# Nanobody mutations at a helical surface of an Agathobaculum DUF1492 protein

The nanobody covers a largely helical surface of a DUF1492 domain-containing protein from Agathobaculum, where aliphatic and aromatic side chains lie alongside polar and charged ones. Every structure and binding outcome described here is computed, and none has been measured.

Target sequence: MTEVIMSKEELEHLRSLNRELEHDLRRLHELESAVSGRTSSISGLPHIGVLQDNVSLYISIIDELKRVIMDRVLESILEYAKLNAFINGIEDPLLRQILLYRYVDDLQWRQIAAQVGGDNTASSVRKIAERYLKTLPQGTAQKT

Starting nanobody sequence: EVQLVESGGGLVQAGGSLRLSCVASGITLSKFMAAWYRQPPGNERDWVATIIREYTLYADSVKGRFTVSRDNAKNTLYLQMNSLEPEDTATYYCWDVKANIWGQGTLVTVSS

Structure prediction before any mutation:
């Protein structure tokens, strides 16, 4: 059996990756709506003074953004494979559940408490997770 | 044991529709990211669709014809396939980021 070791920093990177994907998908939706003529506002796009060529520019930006999103999806698959192997090595079922909700589903502590149920509170699930996280190596060893 | 079980495949005439299901057991499906892939006979596995939270992405070959969705209450991921073409013939697999395994697949055969 191969043991997987992860640092707290590696776990937080997964949460950042999730947020970046969501941001990119929102931007893609906005761009696609602008090309269809359904909205006049596009967040973060450069202003182009050329009238009829704006659609062609938006289409090429959309194609590039789709490629970036797909690359990030593929990267996230690899990162989550490592996370799943790591979590599957944890004996405590409650701790496994808490960590999956936190680092895969990106839930807030109060949402995790609601999901796991029983007498758990936001404070209790956070303490359980943080106590375990303190046992993890810091940031640099045993990557890759 | 964590499992993903695809179902809903079968033989269908071109132009028809099928709804595939992927049911997870041993784990709750992710609220974040899941996907459908397909493997045509004798070929590599191809990406079909991804759902990330409320957002969806589709391969160009299926856009407008296929719809991915999930039902968290039933722990199930769906692929609604409309206007099926013979080129859609493949074994369809689901994937979920939390489970991070492939299911056994469900065969879809589209006859002309």
């Amino acid at each position: 059996m191969t043991e997987v070791i992860m640092s707290k920093e590696e776990l937080e990177h997964l949460r950042s990756l999730n947020r970046e994907l969501e941001h990119d998908l929102r931007r893609l939706h906005e761009l696609e709506s602008a090309v269809s003529g359904r909205t006049s506002s596009i967040s973060g796009l450069p202003h182009i003074g050329v009238l009829q060529d704006n659609v062609s520019l938006y289409i090429s930006i959309i194609d590039e953004l789709k490629r970036v999103i797909m690359d990030r999806v593929l990267e996230s698959i690899l990162e989550y494979a490592k996370l799943n192997a790591f979590i599957n090595g944890i004996e405590d079922p409650l701790l496994r559940q808490i960590l999956l909700y936190r680092y895969v589903d990106d839930l807030q502590w109060r949402q995790i408490a609601a999901q796991v149920g029983g007498d758990n509170t936001a404070s209790s699930v956070r303490k359980i997770a943080e106590r375990y996280l303190k046992t993890l190596p810091q940031g640099t060893a045993q990557k890759t | 044991e964590v499992q993903l079980v695809e179902s809903g495949g079968g033989l269908v005439q071109a132009g028809g529709s099928l709804r595939l299901s992927c049911v997870a057991s041993g784990i709750t499906l992710s609220k974040f990211m899941a996907a459908w892939y397909r493997q045509p006979p004798g070929n590599e596995r191809d990406w079909v669709a991804t759902i990330i939270r409320e957002y969806t992405l589709y391969a160009d070959s299926v856009k407008g014809r296929f719809t991915v969705s999930r039902d968290n209450a039933k722990n199930t991921l769906y692929l609604q396939m409309n206007s099926l073409e013979p080129e859609d013939t493949a074994t369809y697999y689901c994937w979920d980021v939390k489970a991070n395994i492939w299911g056994q697949g469900t065969l879809v055969t589209v006859s002309s």

Residues are numbered sequentially along each chain, not by an antibody scheme. In the starting model, CDR1 reaches the target's Asp105, CDR2 lies against the helix bearing Glu22 and Leu25, and CDR3 covers Ile77, Tyr80 and Val104. Each design is compared with the template, the best design so far, from which it is made.

## Val97 to Glu

Changing Val97 to Glu in CDR3 gives a poorer predicted binder. The valine rests against the target's Tyr80 and Val104, and its backbone hydrogen-bonds to Asn84. The variant cannot be placed reliably, but a carboxylate plausibly suits this partly nonpolar site near the target's Asp105 poorly. The starting design remains the template.

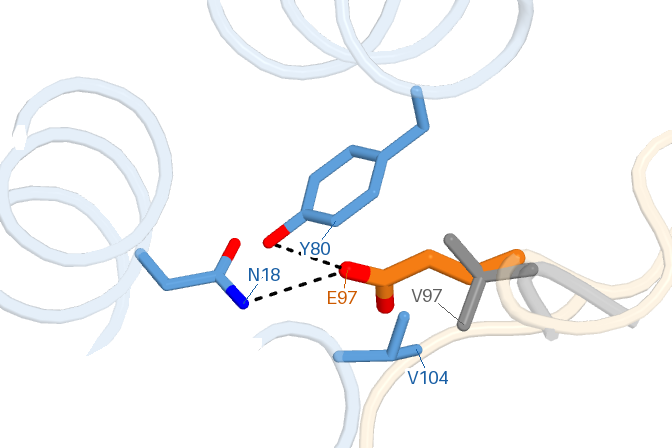
Val97 to Glu, with the old side chain in gray, the new one in orange and target residues Asn18, Tyr80 and Val104 in blue. Each close-up shows one of several predicted models, with close polar atoms joined by dashes; a bond that most other predictions lack is treated as absent in the text.

## Asn100 to Phe

The CDR3 mutation Asn100 to Phe is predicted to be advantageous. Asparagine touches only the target's Asn84, whereas phenylalanine spans Tyr80, Ala81 and Asn84. The ring probably buries more of this helix face, outweighing a lost contact between the binder's Met33 and the target's Tyr80. This design becomes the template.

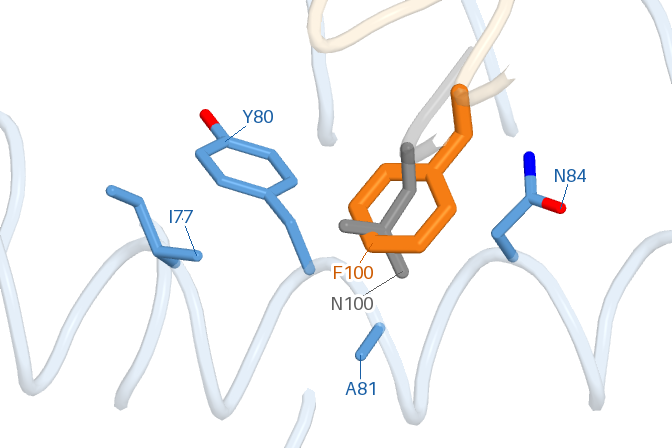
Asn100 to Phe beside target residues Ile77, Tyr80, Ala81 and Asn84.

## Tyr55 to Leu

With Tyr55 to Leu in CDR2, the nanobody is predicted to bind far worse. Tyrosine lies across the target's Leu25, Arg26 and His29, while leucine reaches only Leu25. Hydrophobicity alone seems insufficient where a broad ring can cover neighboring helical turns. Tyr55 stays.

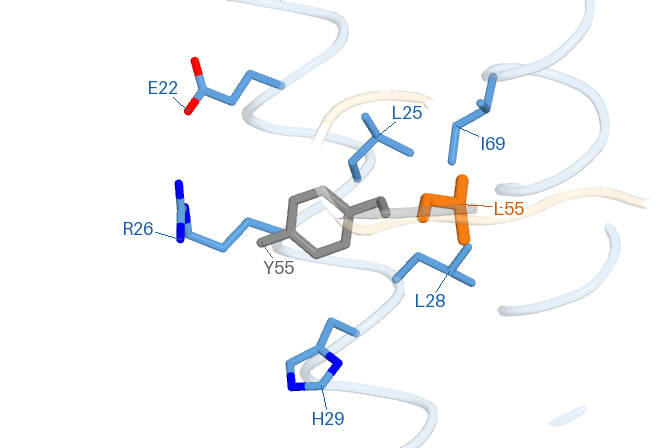
Tyr55 to Leu among target residues including Leu25, Arg26 and His29.

## Val97 to Lys

Val97 to Lys is disfavored by the calculation. In this template the CDR3 valine touches only the target's Tyr80; lysine contacts Tyr80 and Val104, hydrogen-bonding to the former and to the backbone of the latter. However, the nanobody shifts, gaining contacts with the target's Val73, Leu74 and Ile77 while its Phe32 leaves Asn18 and Tyr80 and its Arg53 stops packing against Glu22. These losses may outweigh the gains, and the template is unchanged.

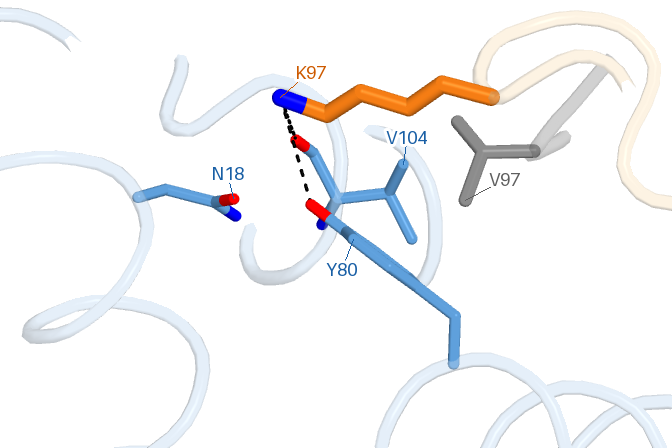
Val97 to Lys with target residues Asn18, Tyr80 and Val104.

## Ile52 to Leu

The design carrying Ile52 to Leu in CDR2 is a much poorer predicted binder. Isoleucine nestles against the target's Leu21 and Leu25. Its isomer branches farther from the backbone and may fit less well, although the modelled complex is too uncertain to show how. Ile52 is retained.

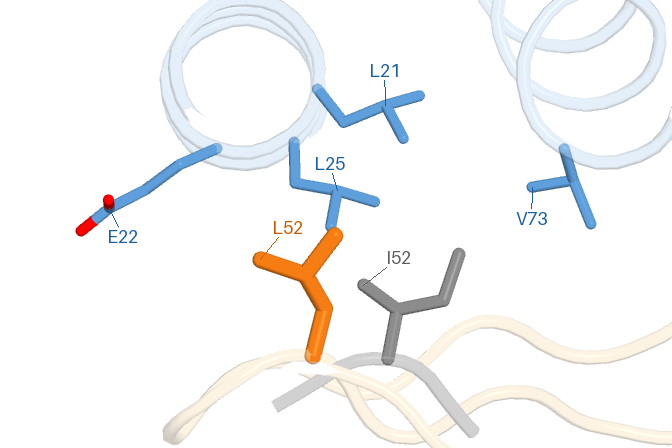
Ile52 to Leu near target residues Leu21, Glu22, Leu25 and Val73.

## Arg53 to Tyr

Arg53 to Tyr, also in CDR2, is predicted to be severely damaging. Both side chains touch the target's Glu22, but only arginine forms a salt bridge with it. The binder's Phe32 also loses contact with Glu22. Removal of the charge pair is the likely cause, and the template keeps arginine.

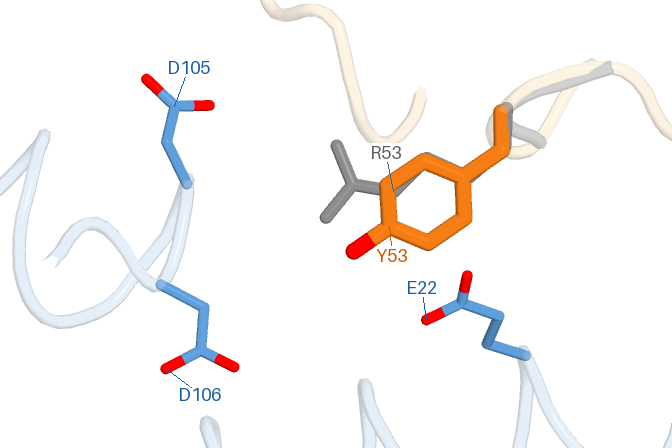
Arg53 to Tyr with target residues Glu22, Asp105 and Asp106.

## Lys31 to Phe and Ala34 to Thr

A design combining Lys31 to Phe and Ala34 to Thr in CDR1 is predicted to bind better. Lysine only grazes the target's Asp105; phenylalanine lies against Asp105, Leu107 and Gln115 and makes a backbone hydrogen bond to Asp105. The binder's Leu57 also gains contact with the target's Leu25. Position 34 has no persistent target contact before or after, so the ring is the more obvious candidate, but the two effects cannot be separated. Both mutations enter the template.

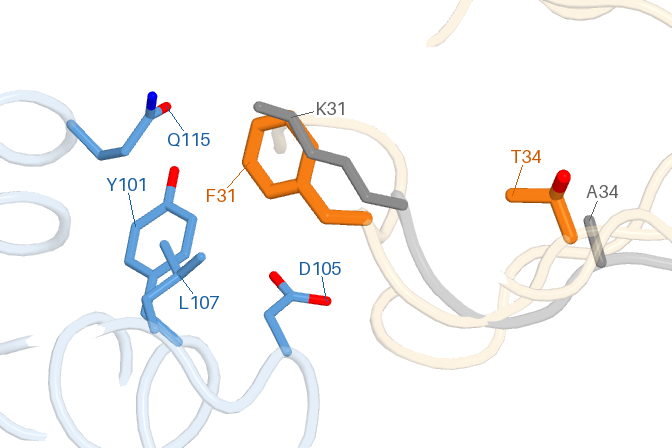
Lys31 to Phe and Ala34 to Thr, with target residues Tyr101, Asp105, Leu107 and Gln115.

## Ser30 to Asp

The calculation strongly disfavors Ser30 to Asp in CDR1. Serine hydrogen-bonds to the target's Asp105, and the variant has no dependable placement. Replacing a hydroxyl donor with a carboxylate would probably remove that bond and bring two negative charges together. Ser30 is kept.

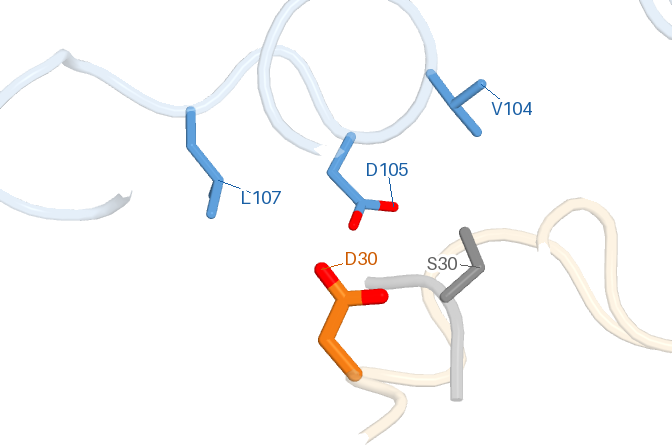
The Ser30 to Asp variant laid onto the template's pose, with target residues Val104, Asp105 and Leu107.

## Ile52 to Leu alongside Phe31 and Thr34

On the current template, Ile52 to Leu yields a poorer predicted binder. Leucine touches the target's Leu21 and Leu25 just as isoleucine does, so the contacts do not explain the difference. Two backgrounds now suggest a preference for the shape of isoleucine, which stays.

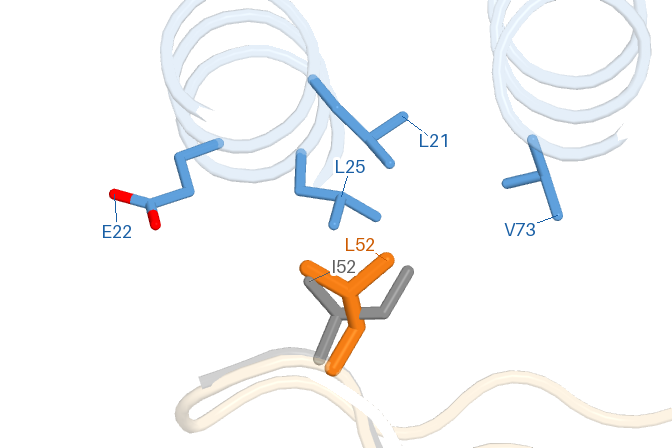
Ile52 to Leu beside target residues Leu21, Glu22, Leu25 and Val73.

## Val97 to Lys alongside Phe31 and Thr34

On the current template, Val97 to Lys yields a better predicted binder. Lysine preserves valine's contacts with the target's Tyr80 and Val104 and adds hydrogen bonds to Asn18 and Ser76, as suits a long hydrocarbon stem with a polar tip. The binder's Phe32, Met33 and Arg53 gain interactions with the target's Asp105, Ile77 and Asp106 backbone, respectively.

Earlier, this mutation shifted the nanobody and was disfavored. The altered CDR1 may now hold it in position so that lysine can be accommodated. Lys97 joins the template.

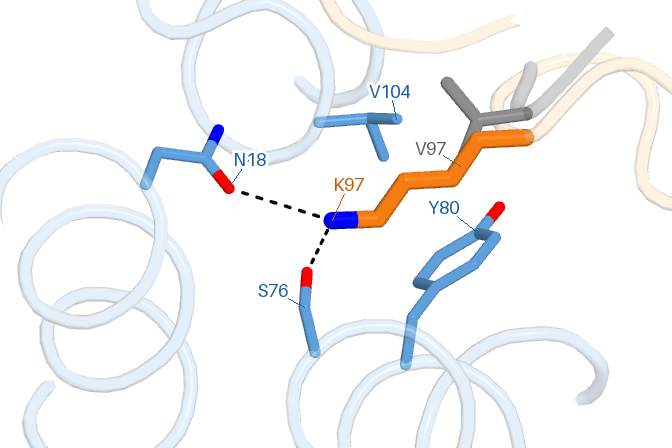
Val97 to Lys with target residues Asn18, Ser76, Tyr80 and Val104.

## Trp95 to His

After Trp95 to His in CDR3, the nanobody is predicted to bind much worse. Tryptophan leans on the target's Ile77, whereas histidine makes no lasting contact, and the binder's Met33 loses Ile77 too. The smaller, more polar ring apparently cannot sustain this hydrophobic cluster. The mutation is dropped.

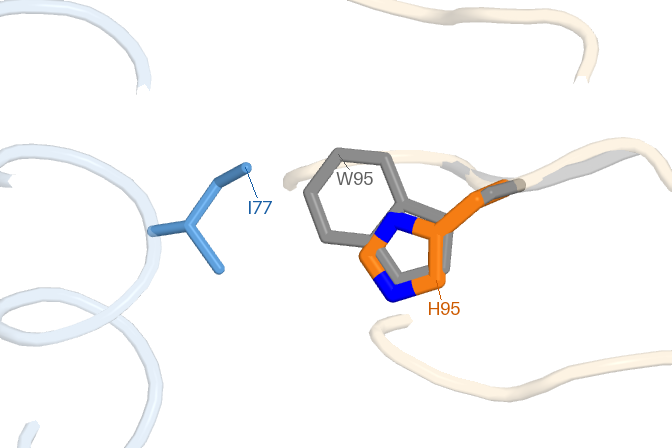
Trp95 to His next to target residue Ile77.

## Phe31 to Lys

The reversion Phe31 to Lys is predicted to be highly damaging. In the template, the ring touches the target's Tyr101, Asp105, Leu107 and Gln115; lysine holds none of them. The nanobody moves, gaining framework contacts but losing the hydrogen bonds from its Thr28 and Ser30 to the target's Tyr101 and Asp105. Because Thr34 remains, this design isolates the value of Phe31 in this background, and the ring is retained.

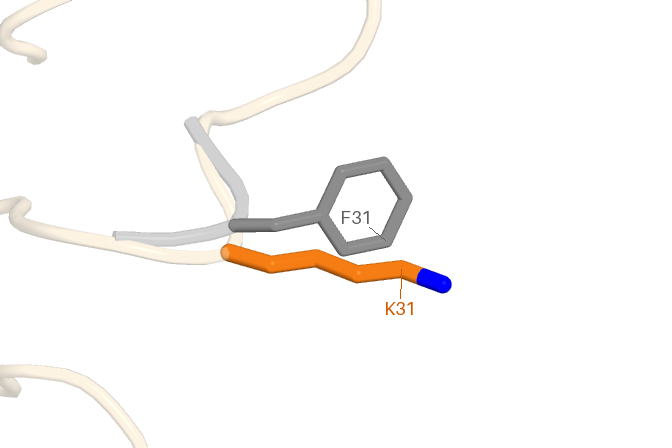
Phe31 to Lys, with the template laid onto the variant's pose and no target residue near enough to draw.

## Phe32 to Lys

Phe32 to Lys in CDR1 produces a far poorer predicted binder. Phenylalanine sits among the target's Asn18, Leu21, Glu22 and Asp105, while lysine merely brushes Glu22. The nanobody again shifts, and its Thr28 and Ser30 lose their hydrogen bonds. The ring probably helps seat CDR1 between two parts of the target, and it stays.

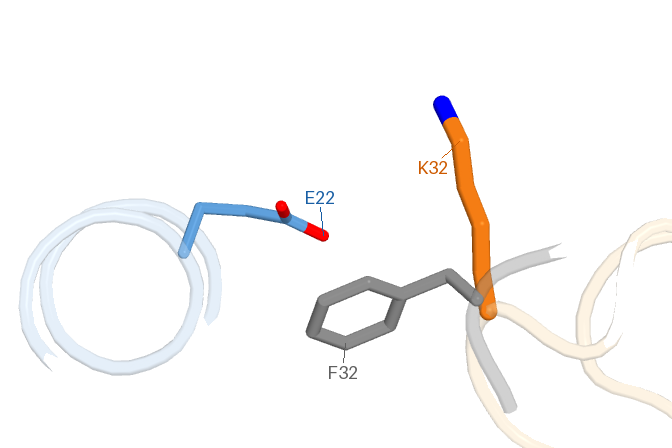
Phe32 to Lys near target residue Glu22, with the template laid onto the variant's pose.

## Thr28 to Tyr and Phe32 to Leu

Together, Thr28 to Tyr and Phe32 to Leu are strongly disfavored by the calculation. No trustworthy arrangement of the complex emerges. Tyrosine may be too bulky to reproduce threonine's hydrogen bond to the target's Tyr101, and leucine may underfill the space by Asn18 and Leu21. Either CDR1 mutation could be responsible, and neither is carried forward.

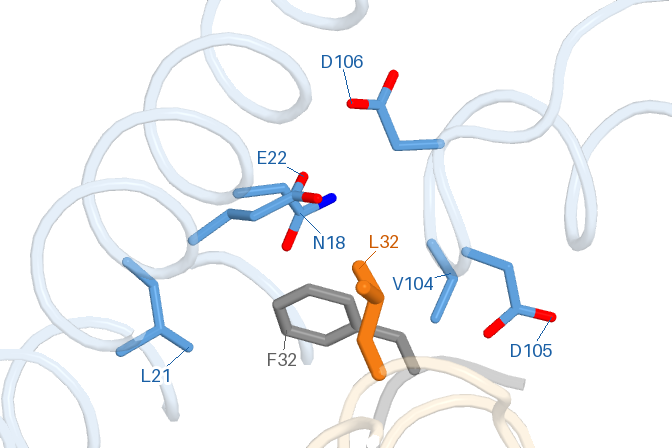
Phe32 to Leu among target residues including Asn18, Leu21, Glu22 and Asp105.

## Ser30 to Asn and Tyr55 to Glu

The design with Ser30 to Asn and Tyr55 to Glu is predicted to bind far worse. Asparagine loses serine's hydrogen bond to the target's Asp105. Glutamate trades tyrosine's contacts with the target's Leu25, Arg26 and His29 for Leu28, and approaches the like-charged Glu32. The nanobody repositions and sheds further CDR1 interactions. Both mutations plausibly contribute, in unknown shares, and the template stands.

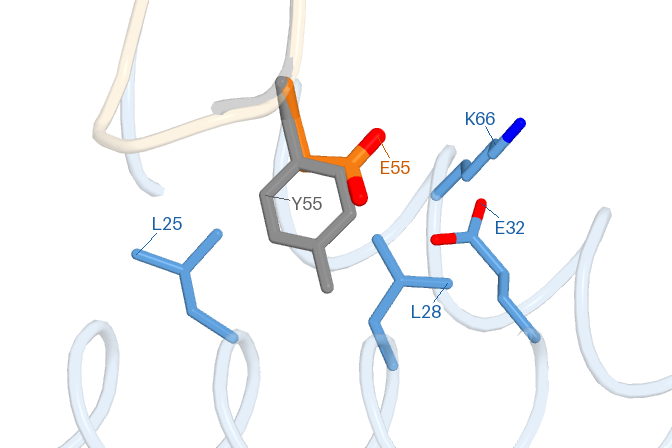
Tyr55 to Glu with target residues Leu25, Leu28, Glu32 and Lys66, the template being laid onto the variant's pose.

## Trp95 to Tyr

Trp95 to Tyr is predicted to be very damaging. Like histidine, tyrosine fails to maintain contact with the target's Ile77, and the binder's Met33 loses it as well. The binder's Phe32 and Arg53 also lose interactions with the target's Asp105 and Asp106, respectively. A single aromatic ring appears unable to replace the larger indole, so Trp95 remains.

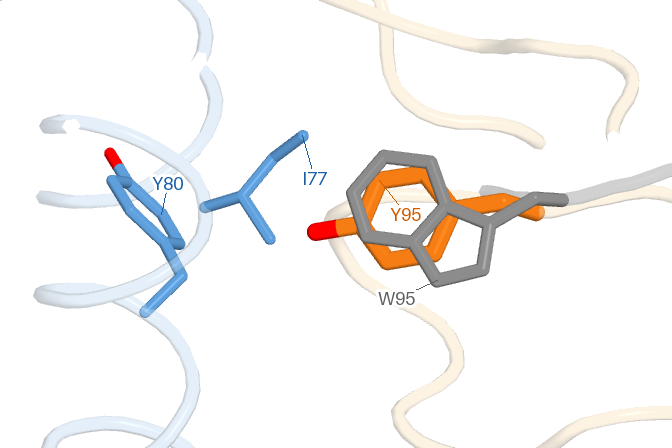
Trp95 to Tyr beside target residues Ile77 and Tyr80.

## The resulting design and the target's preferences

The best design carries Lys31 to Phe, Ala34 to Thr, Val97 to Lys and Asn100 to Phe. It is predicted to bind far better than the starting nanobody, and its interface is modelled with confidence.

Final sequence: EVQLVESGGGLVQAGGSLRLSCVASGITLSFFMTAWYRQPPGNERDWVATIIREYTLYADSVKGRFTVSRDNAKNTLYLQMNSLEPEDTATYYCWDKKAFIWGQGTLVTVSS

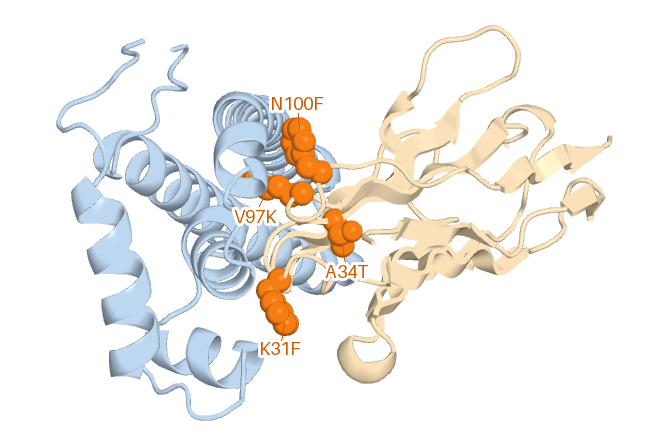
The whole final complex, with the target in pale blue, the binder in pale orange and side chains that differ from the start as orange spheres.

The predictions favor broad aromatic side chains across this surface. In CDR1, Phe31 covers the target's Tyr101 and Leu107, and Phe32 fits between Leu21 and Asp105. In CDR2, Tyr55 spans the target's Leu25, Arg26 and His29, with the binder's beta-branched Ile52 also against Leu25. In CDR3, Trp95 meets the target's Ile77, and Phe100 covers Tyr80, Ala81 and Asn84.

The favored polar groups are hydrogen-bond donors and positive charges. The binder's small Thr28 and Ser30 bond to the target's Tyr101 and Asp105, while its Arg53 and Lys98 pair with Glu22 and Asp105, although Thr28 is never varied alone and Lys98 is untested. Lys97 reaches the target's Asn18 and Ser76, but is favored only in the template containing Phe31 and Thr34.

The calculations argue against acidic residues at binder positions 30 and 97, lysine at 31 or 32, leucine at 52 or 55, tyrosine at 53 and smaller rings at 95. They also disfavor designs that gain framework contacts at the expense of those made by CDR1.